Researcher: The target is TusC, a sulfurtransferase complex subunit from Gammaproteobacteria. Its site is a mostly helical surface, with hydrophobic side chains flanked by acidic ones.

The target sequence is: MKSVLYLIRRPPNTLADETTDLMLVSGVFEQPTSVLFLDDGVYQLVGLENRQSSIKALPTYGISELHVAVESLDKRGLAPDAIDVDVHLTSPEGVRKLIATHDIVLND

The starting minibinder, 82 residues long, is: SEEEEIIEEFFRSFKARIEGELSQLDLSDETRRRIEKKIDKFFELFAAQVPADDPPSFKSRLKKVFKFIESFLKALAKNDQQ

A model of the two together, with the target as the first chain:
């Protein structure tokens, strides 16, 4: 089955919830799936206790390859310890590798 | 509420359709049960997010999810054929 990478660039919004739903469906059907939060998408990883979000459910559905772009956190002054979900802190080189190694890349 | 009942019936109908389609595929019993269990949990999680003040937006979101699920069901059927 082809591997899928979700690139999450947008802050929390109604469309972000739809994209998270699709990630969960990918997990239900056991598609190899990775998620990379970058740019303003890093804001989806903070304040989860104050929002109704399914991002924390992703590992339960078999989507454990969660990544956050370190450069995007740094530019926004966000500390990694503000993130409530297990994510890989990913360098700019790591971001390029993720994009290059997945069969399908979906932008939000 | 009447809107919650309509949404629950919609979920029940979708779930029954998906499970019916899944049972028609040539999957091992273990694989089918595993997927069905995850579908049950997915609809529970999704139903808990129904906004009381924006049902039309939720219906649109639900339709996109269902369409995506149908795509996976078609892919599963295709992968099981030799």
């Amino acid at each position: 089955m082809k591997s899928v990478l979700y690139l999450i660039r947008r802050p929390p919004n109604t469309l972000a919830d739809e994209t998270t739903d699709l990630m969960l469906v990918s997990g239900v059907f056991e598609q190899p799936t990775s998620v990379l939060f970058l740019d303003d998408g890093v804001y989806q990883l903070v304040g989860l206790e104050n929002r109704q979000s399914s991002i924390k459910a992703l590992p339960t559905y078999g989507i454990s390859e969660l990544h956050v772009a370190v450069e995007s956190l740094d530019k926004r002054g966000l500390a990694p310890d503000a993130i409530d979900v297990d994510v890989h802190l990913t360098s700019p080189e790591g971001v390029r590798k993720l994009i290059a190694t997945h069969d399908i890349v979906l932008n939000d | 509420s009447e809107e919650e009942e309509i949404i629950e019936e919609f979920f029940r109908s979708f779930k029954a359709r998906i499970e019916g389609e899944l049972s028609q595929l040539d999957l091992s019993d273990e694989t089918r049960r595993r997927i069905e269990k995850k579908i049950d949990k997915f609809f529970e999680l999704f139903a808990a997010q129904v906004p009381a003040d924006d049902p039309p937006s939720f219906k649109s979101r639900l339709k996109k999810v269902f369409k995506f699920i149908e795509s996976f069901l078609k892919a599963l059927a295709k992968n099981d054929q030799q």

How do they meet?

Modeller: All structures and binding outcomes here are computer predictions, not measurements. The binder's second and third helices cover target L22, L24, V25, V28, F29 and Y61. Around that patch, binder R34 and K38 form salt bridges with target E30, while binder R61 and K64 pair with target D21 and E18, respectively. Each design is compared with the template, meaning the best design so far.

Researcher: What does I69Y, in the binder's third helix, do?

Modeller: The calculation disfavors it. Isoleucine rests against target V25 and F29, whereas the tyrosine design has no reliable placement. A larger ring with a polar tip may fit this hydrophobic spot poorly.

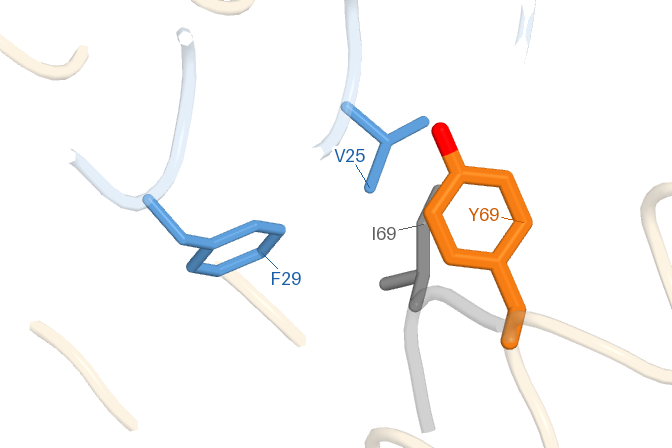
Binder mutation I69Y beside target V25 and F29, with the old side chain gray, the new one orange and target residues blue. These views use one predicted model apiece and draw its polar contacts as dashes; only those that persist from model to model count as bonds in the text.

Researcher: And Q49M, in the second helix?

Modeller: It is disfavored. Glutamine makes a hydrogen bond to target S54, which methionine is poorly equipped to replace. That loss is a plausible cause, though the new design's position on the target is uncertain.

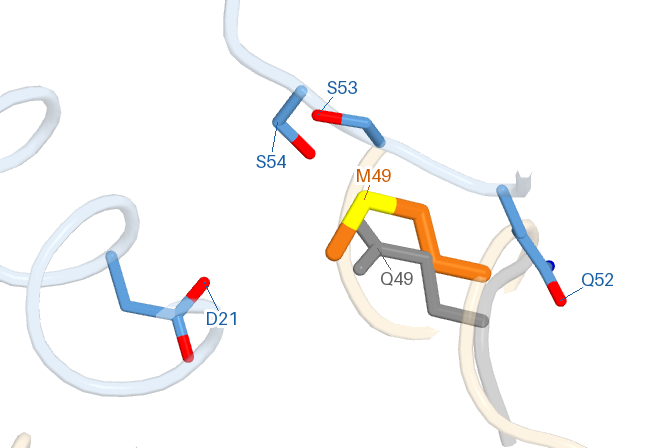
Binder mutation Q49M with target D21, Q52, S53 and S54.

Researcher: What about F42L, on the same helix?

Modeller: F42L is strongly favored and becomes the template. Phenylalanine touches target L24, V25 and V28; leucine sits against L24 and Y61 and keeps the backbone hydrogen bond to Y61. Binder L45 also gains contact with target A57. A smaller hydrophobic side chain may let the helix settle more comfortably.

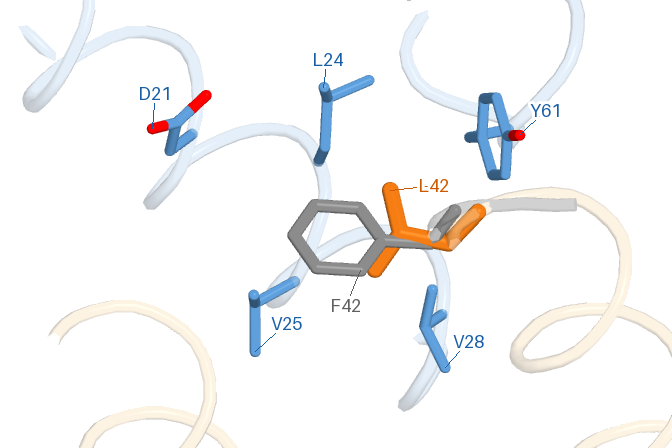
Binder mutation F42L among target L24, V25, V28 and Y61.

Researcher: With L42 in the binder, how does I69Y fare?

Modeller: It is disfavored by a wide margin. No dependable arrangement replaces isoleucine's packing against target V25 and F29, so the change at binder position 42 apparently makes no room for tyrosine.

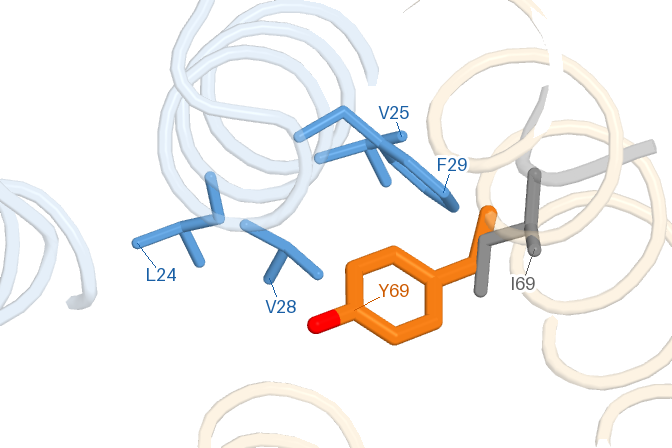
Binder mutation I69Y near target L24, V25, V28 and F29.

Researcher: What happens with T31F, early in the second helix?

Modeller: The calculation favors it, and it joins L42 in the template. Threonine has no consistent contact with the target, while phenylalanine reaches target E30. The ring probably extends the edge of the interface by lying against the nonpolar part of that glutamate.

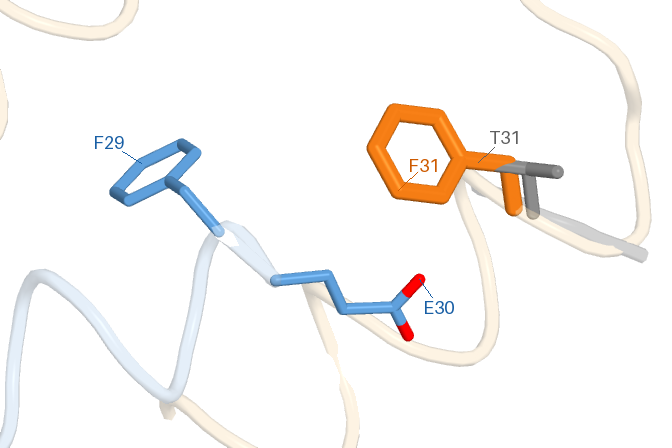
Binder mutation T31F beside target F29 and E30.

Researcher: How about R34E, one turn along?

Modeller: This design is disfavored. Arginine forms a salt bridge with target E30, and glutamate puts a negative charge beside that same acid. Trading attraction for repulsion is the likely cost.

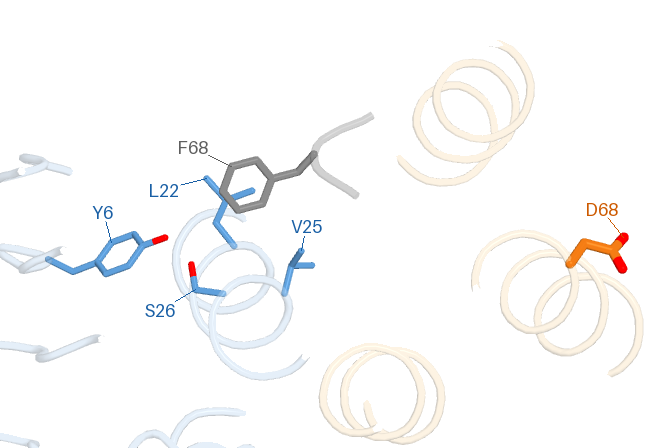
Binder mutation R34E next to target E30.

Researcher: What does L42N give?

Modeller: A strongly disfavored design. Leucine lies against target L24 and Y61, but with asparagine the binder cannot be placed with confidence. The two side chains are similar in size, which suggests that this position needs hydrophobic character.

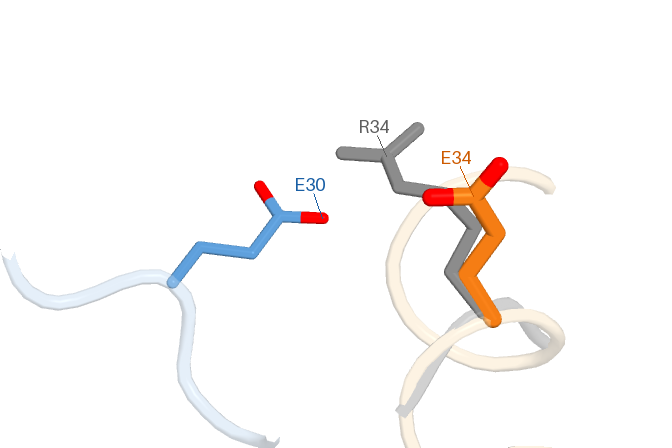
Binder mutation L42N with target L24, V25, V28 and Y61.

Researcher: And I69R, on the third helix?

Modeller: The calculation heavily disfavors it. Isoleucine's partners, target V25 and F29, offer nothing to offset a charge. The arginine design has no trustworthy structure for the complex, but burying a long, charged side chain there would presumably be costly.

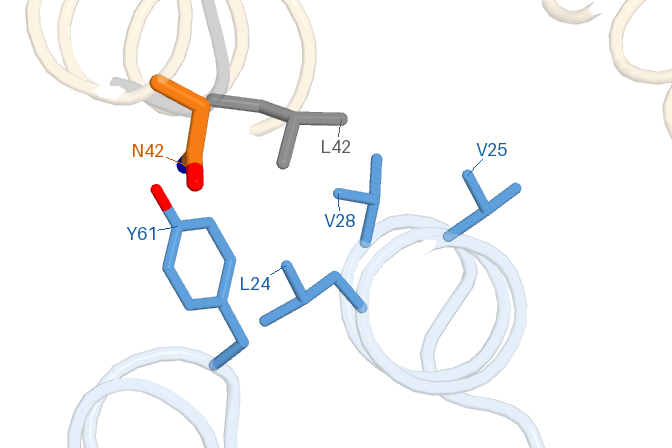
Binder mutation I69R near target L22, V25 and F29.

Researcher: How does L42V compare with the template?

Modeller: It is strongly disfavored, with no clear binding geometry. Valine is hydrophobic, but it is shorter than leucine and branches next to the backbone. It may fail to span target L24 and Y61, and it is generally less suited to a helix.

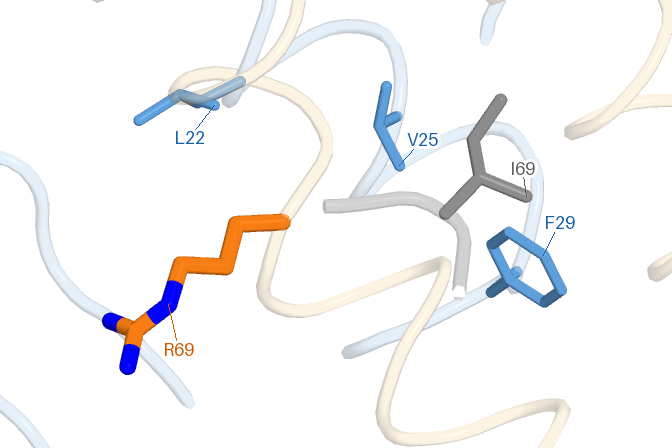
Binder mutation L42V among target L24, V25, V28 and Y61.



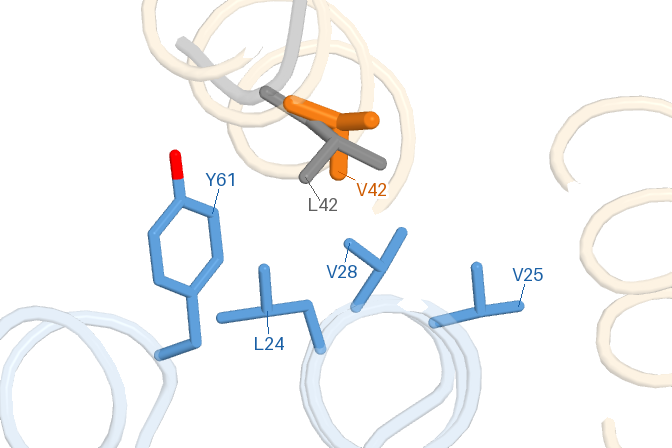
Binder mutation L42V with target L24, V25, V28 and Y61.

Researcher: What about R61A, in the binder's third helix?

Modeller: That mutation is sharply disfavored. Arginine both leans on target D21 and forms a salt bridge with it. Alanine has neither the reach nor the charge, and the binder's placement becomes uncertain, suggesting that this pair is an anchor.

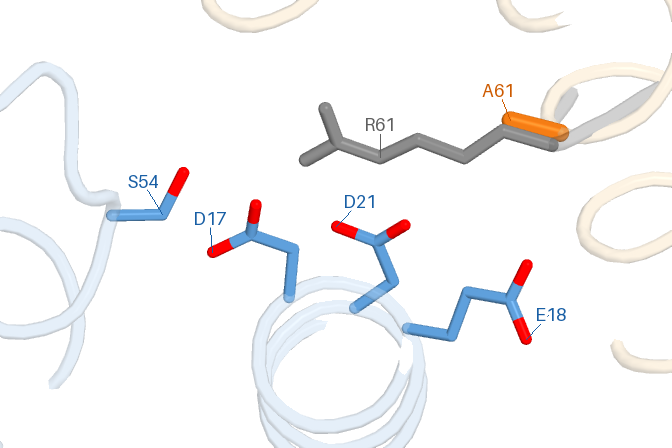
Binder mutation R61A with target D17, E18, D21 and S54.

Researcher: What comes of V65I, a turn further on?

Modeller: The calculation disfavors it strongly. Both valine and isoleucine touch target D21, although elsewhere binder Q49 loses its contact with target Q52. The extra methyl group may crowd the interface, but the contacts do not fully explain so large an effect.

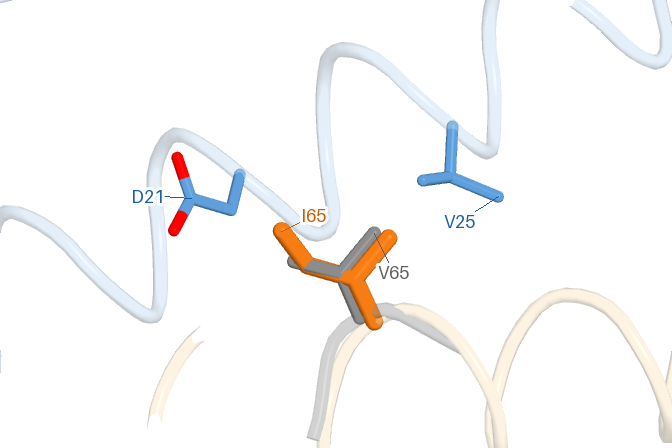
Binder mutation V65I beside target D21 and V25.

Researcher: And L42F, restoring the starting residue?

Modeller: It is heavily disfavored. The ring touches target L24, V25, V28 and Y61, and binder K38 and L45 gain contacts with target F29 and Y61, respectively. However, binder F31 and R34 lose their interactions with target E30, and the backbone hydrogen bonding to target Y61 moves from binder positions 41 and 42 to L45. The bulkier residue seems to gain local packing at the expense of the fit further along the helix.

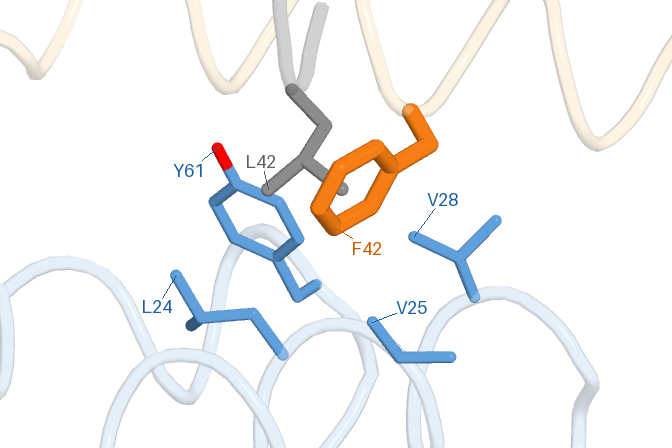
Binder mutation L42F among target L24, V25, V28 and Y61.

Researcher: How does F68N fare in the third helix, and how does F68D compare?

Modeller: Each, as a separate design, is disfavored by a large margin. Phenylalanine covers target L22 and V25, and neither replacement yields a reliable complex. Since neutral asparagine fares badly as well as aspartate, charge alone is unlikely to be the cause. Both may be too short and polar to cover that patch.

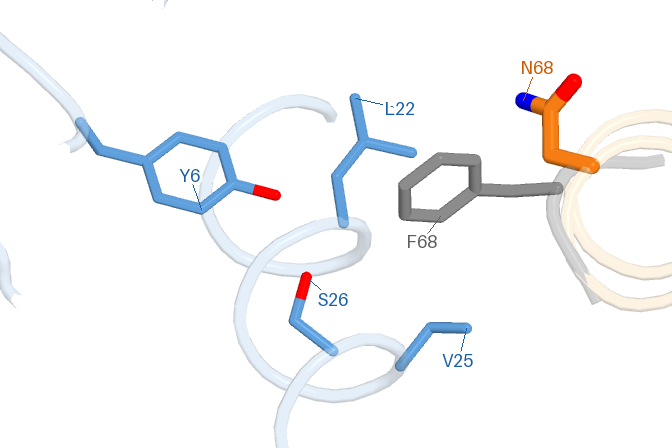
Binder mutation F68N near target Y6, L22, V25 and S26.

Researcher: What does A48S do, late in the second helix?

Modeller: The calculation is essentially indifferent, so the template keeps alanine. Alanine has a backbone hydrogen bond to target Q52, while serine only grazes that residue. This peripheral contact appears to matter little.

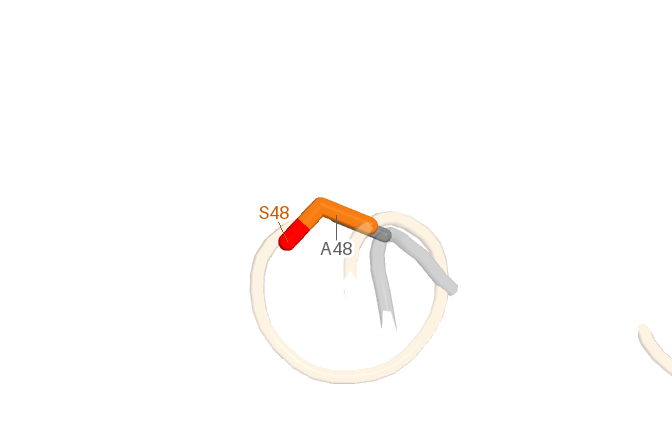
Binder mutation A48S, with no target residue close enough to be drawn.

Researcher: And F46V, on that helix?

Modeller: F46V is strongly disfavored. The phenylalanine ring lies against target D21, and with valine the binder finds no convincing position. The smaller side chain may leave a gap at the interface or weaken the binder's own packing.

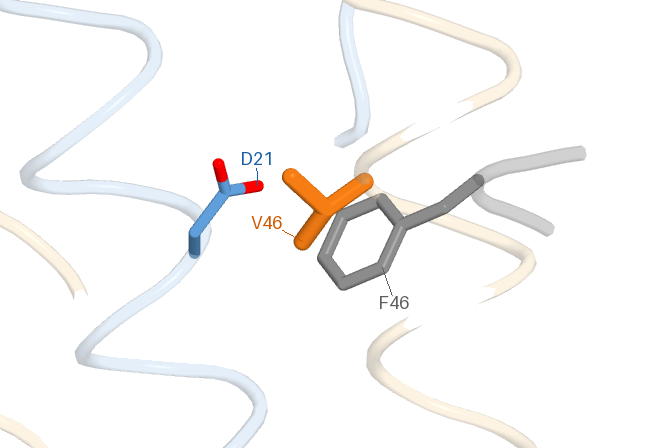
Binder mutation F46V next to target D21.

Researcher: What about I69Y now that the template includes F31?

Modeller: Again the calculation heavily disfavors it. Isoleucine still sits against target V25 and F29, and the tyrosine design still lacks a dependable placement. Added contact at the edge apparently cannot compensate for a poor fit here.

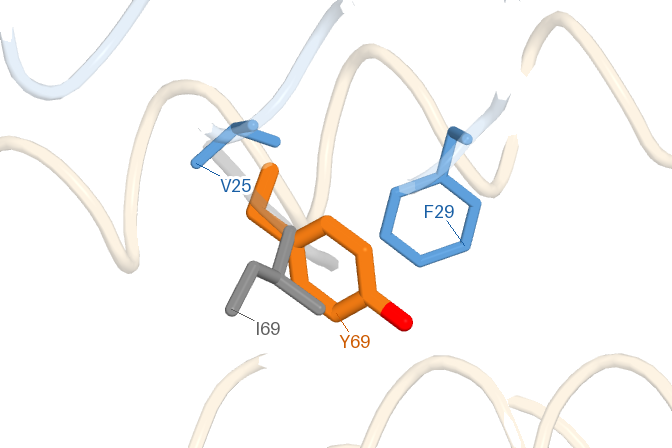
Binder mutation I69Y beside target V25 and F29.

Researcher: What is the prediction for F68Q?

Modeller: It is favored and enters the template. Glutamine keeps phenylalanine's contacts with target L22 and V25. It has one more methylene than asparagine or aspartate, which may let it cover those residues while its polar end stays exposed to water. The contacts do not show why it surpasses phenylalanine.

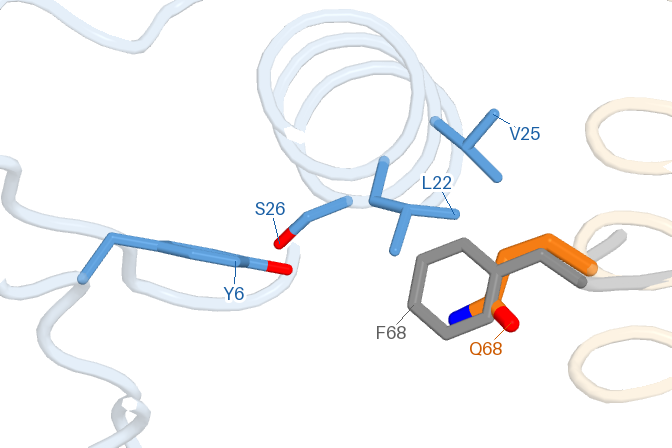
Binder mutation F68Q near target Y6, L22, V25 and S26.

Researcher: With Q68 in the binder, what does V65I do?

Modeller: The design is strongly disfavored. Valine rests against target D21, whereas isoleucine hardly meets it and the binder shifts on the target. This is consistent with a tight spot that has little room for extra bulk.

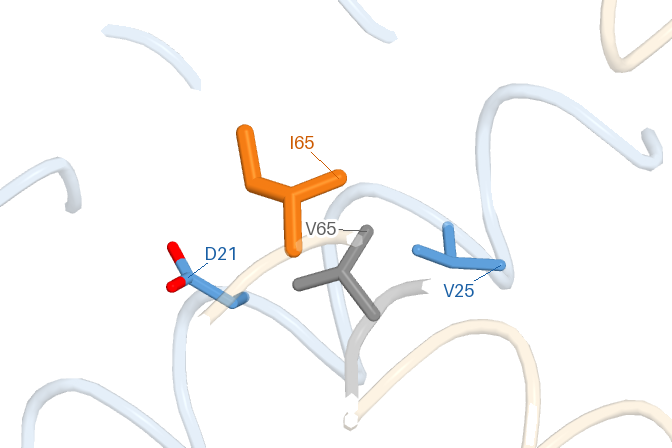
Binder mutation V65I with target D21 and V25.

Researcher: Which design comes out best overall?

Modeller: The one carrying F42L, T31F and F68Q. The calculation strongly favors it over the start and models its interface with confidence.

Its sequence is: SEEEEIIEEFFRSFKARIEGELSQLDLSDEFRRRIEKKIDKLFELFAAQVPADDPPSFKSRLKKVFKQIESFLKALAKNDQQ

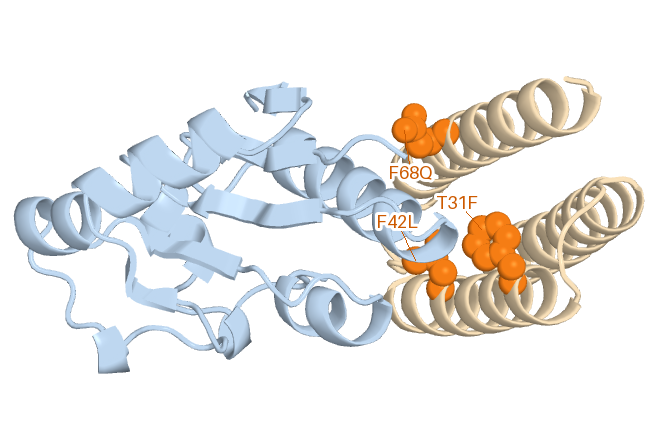
The whole final complex, with the target pale blue, the binder pale orange and the side chains changed by T31F, F42L and F68Q as orange spheres.

Researcher: So what does this target want from a binder?

Modeller: The predictions favor closely fitted hydrophobic side chains at the center: binder L42 against target L24 and Y61, and binder I69 against target V25 and F29. Binder I35, F72, L73 and L76 also surround target F29, though no mutation tests them. Beside target D21, the preference is for a large ring at binder position 46 and a compact valine at 65. Binder position 68 seems to need enough length to cover target L22 and V25, with glutamine preferred.

Around that center, the predictions favor positive charges facing the target's acids, especially binder R61 at target D21 and binder R34 at target E30. They also favor an aromatic ring at binder position 31 and a hydrogen-bonding glutamine at 49. On the binder, they argue against removing or reversing those charges, short polar residues at 42 or 68, valine or phenylalanine at 42, isoleucine at 65, and tyrosine or arginine at 69.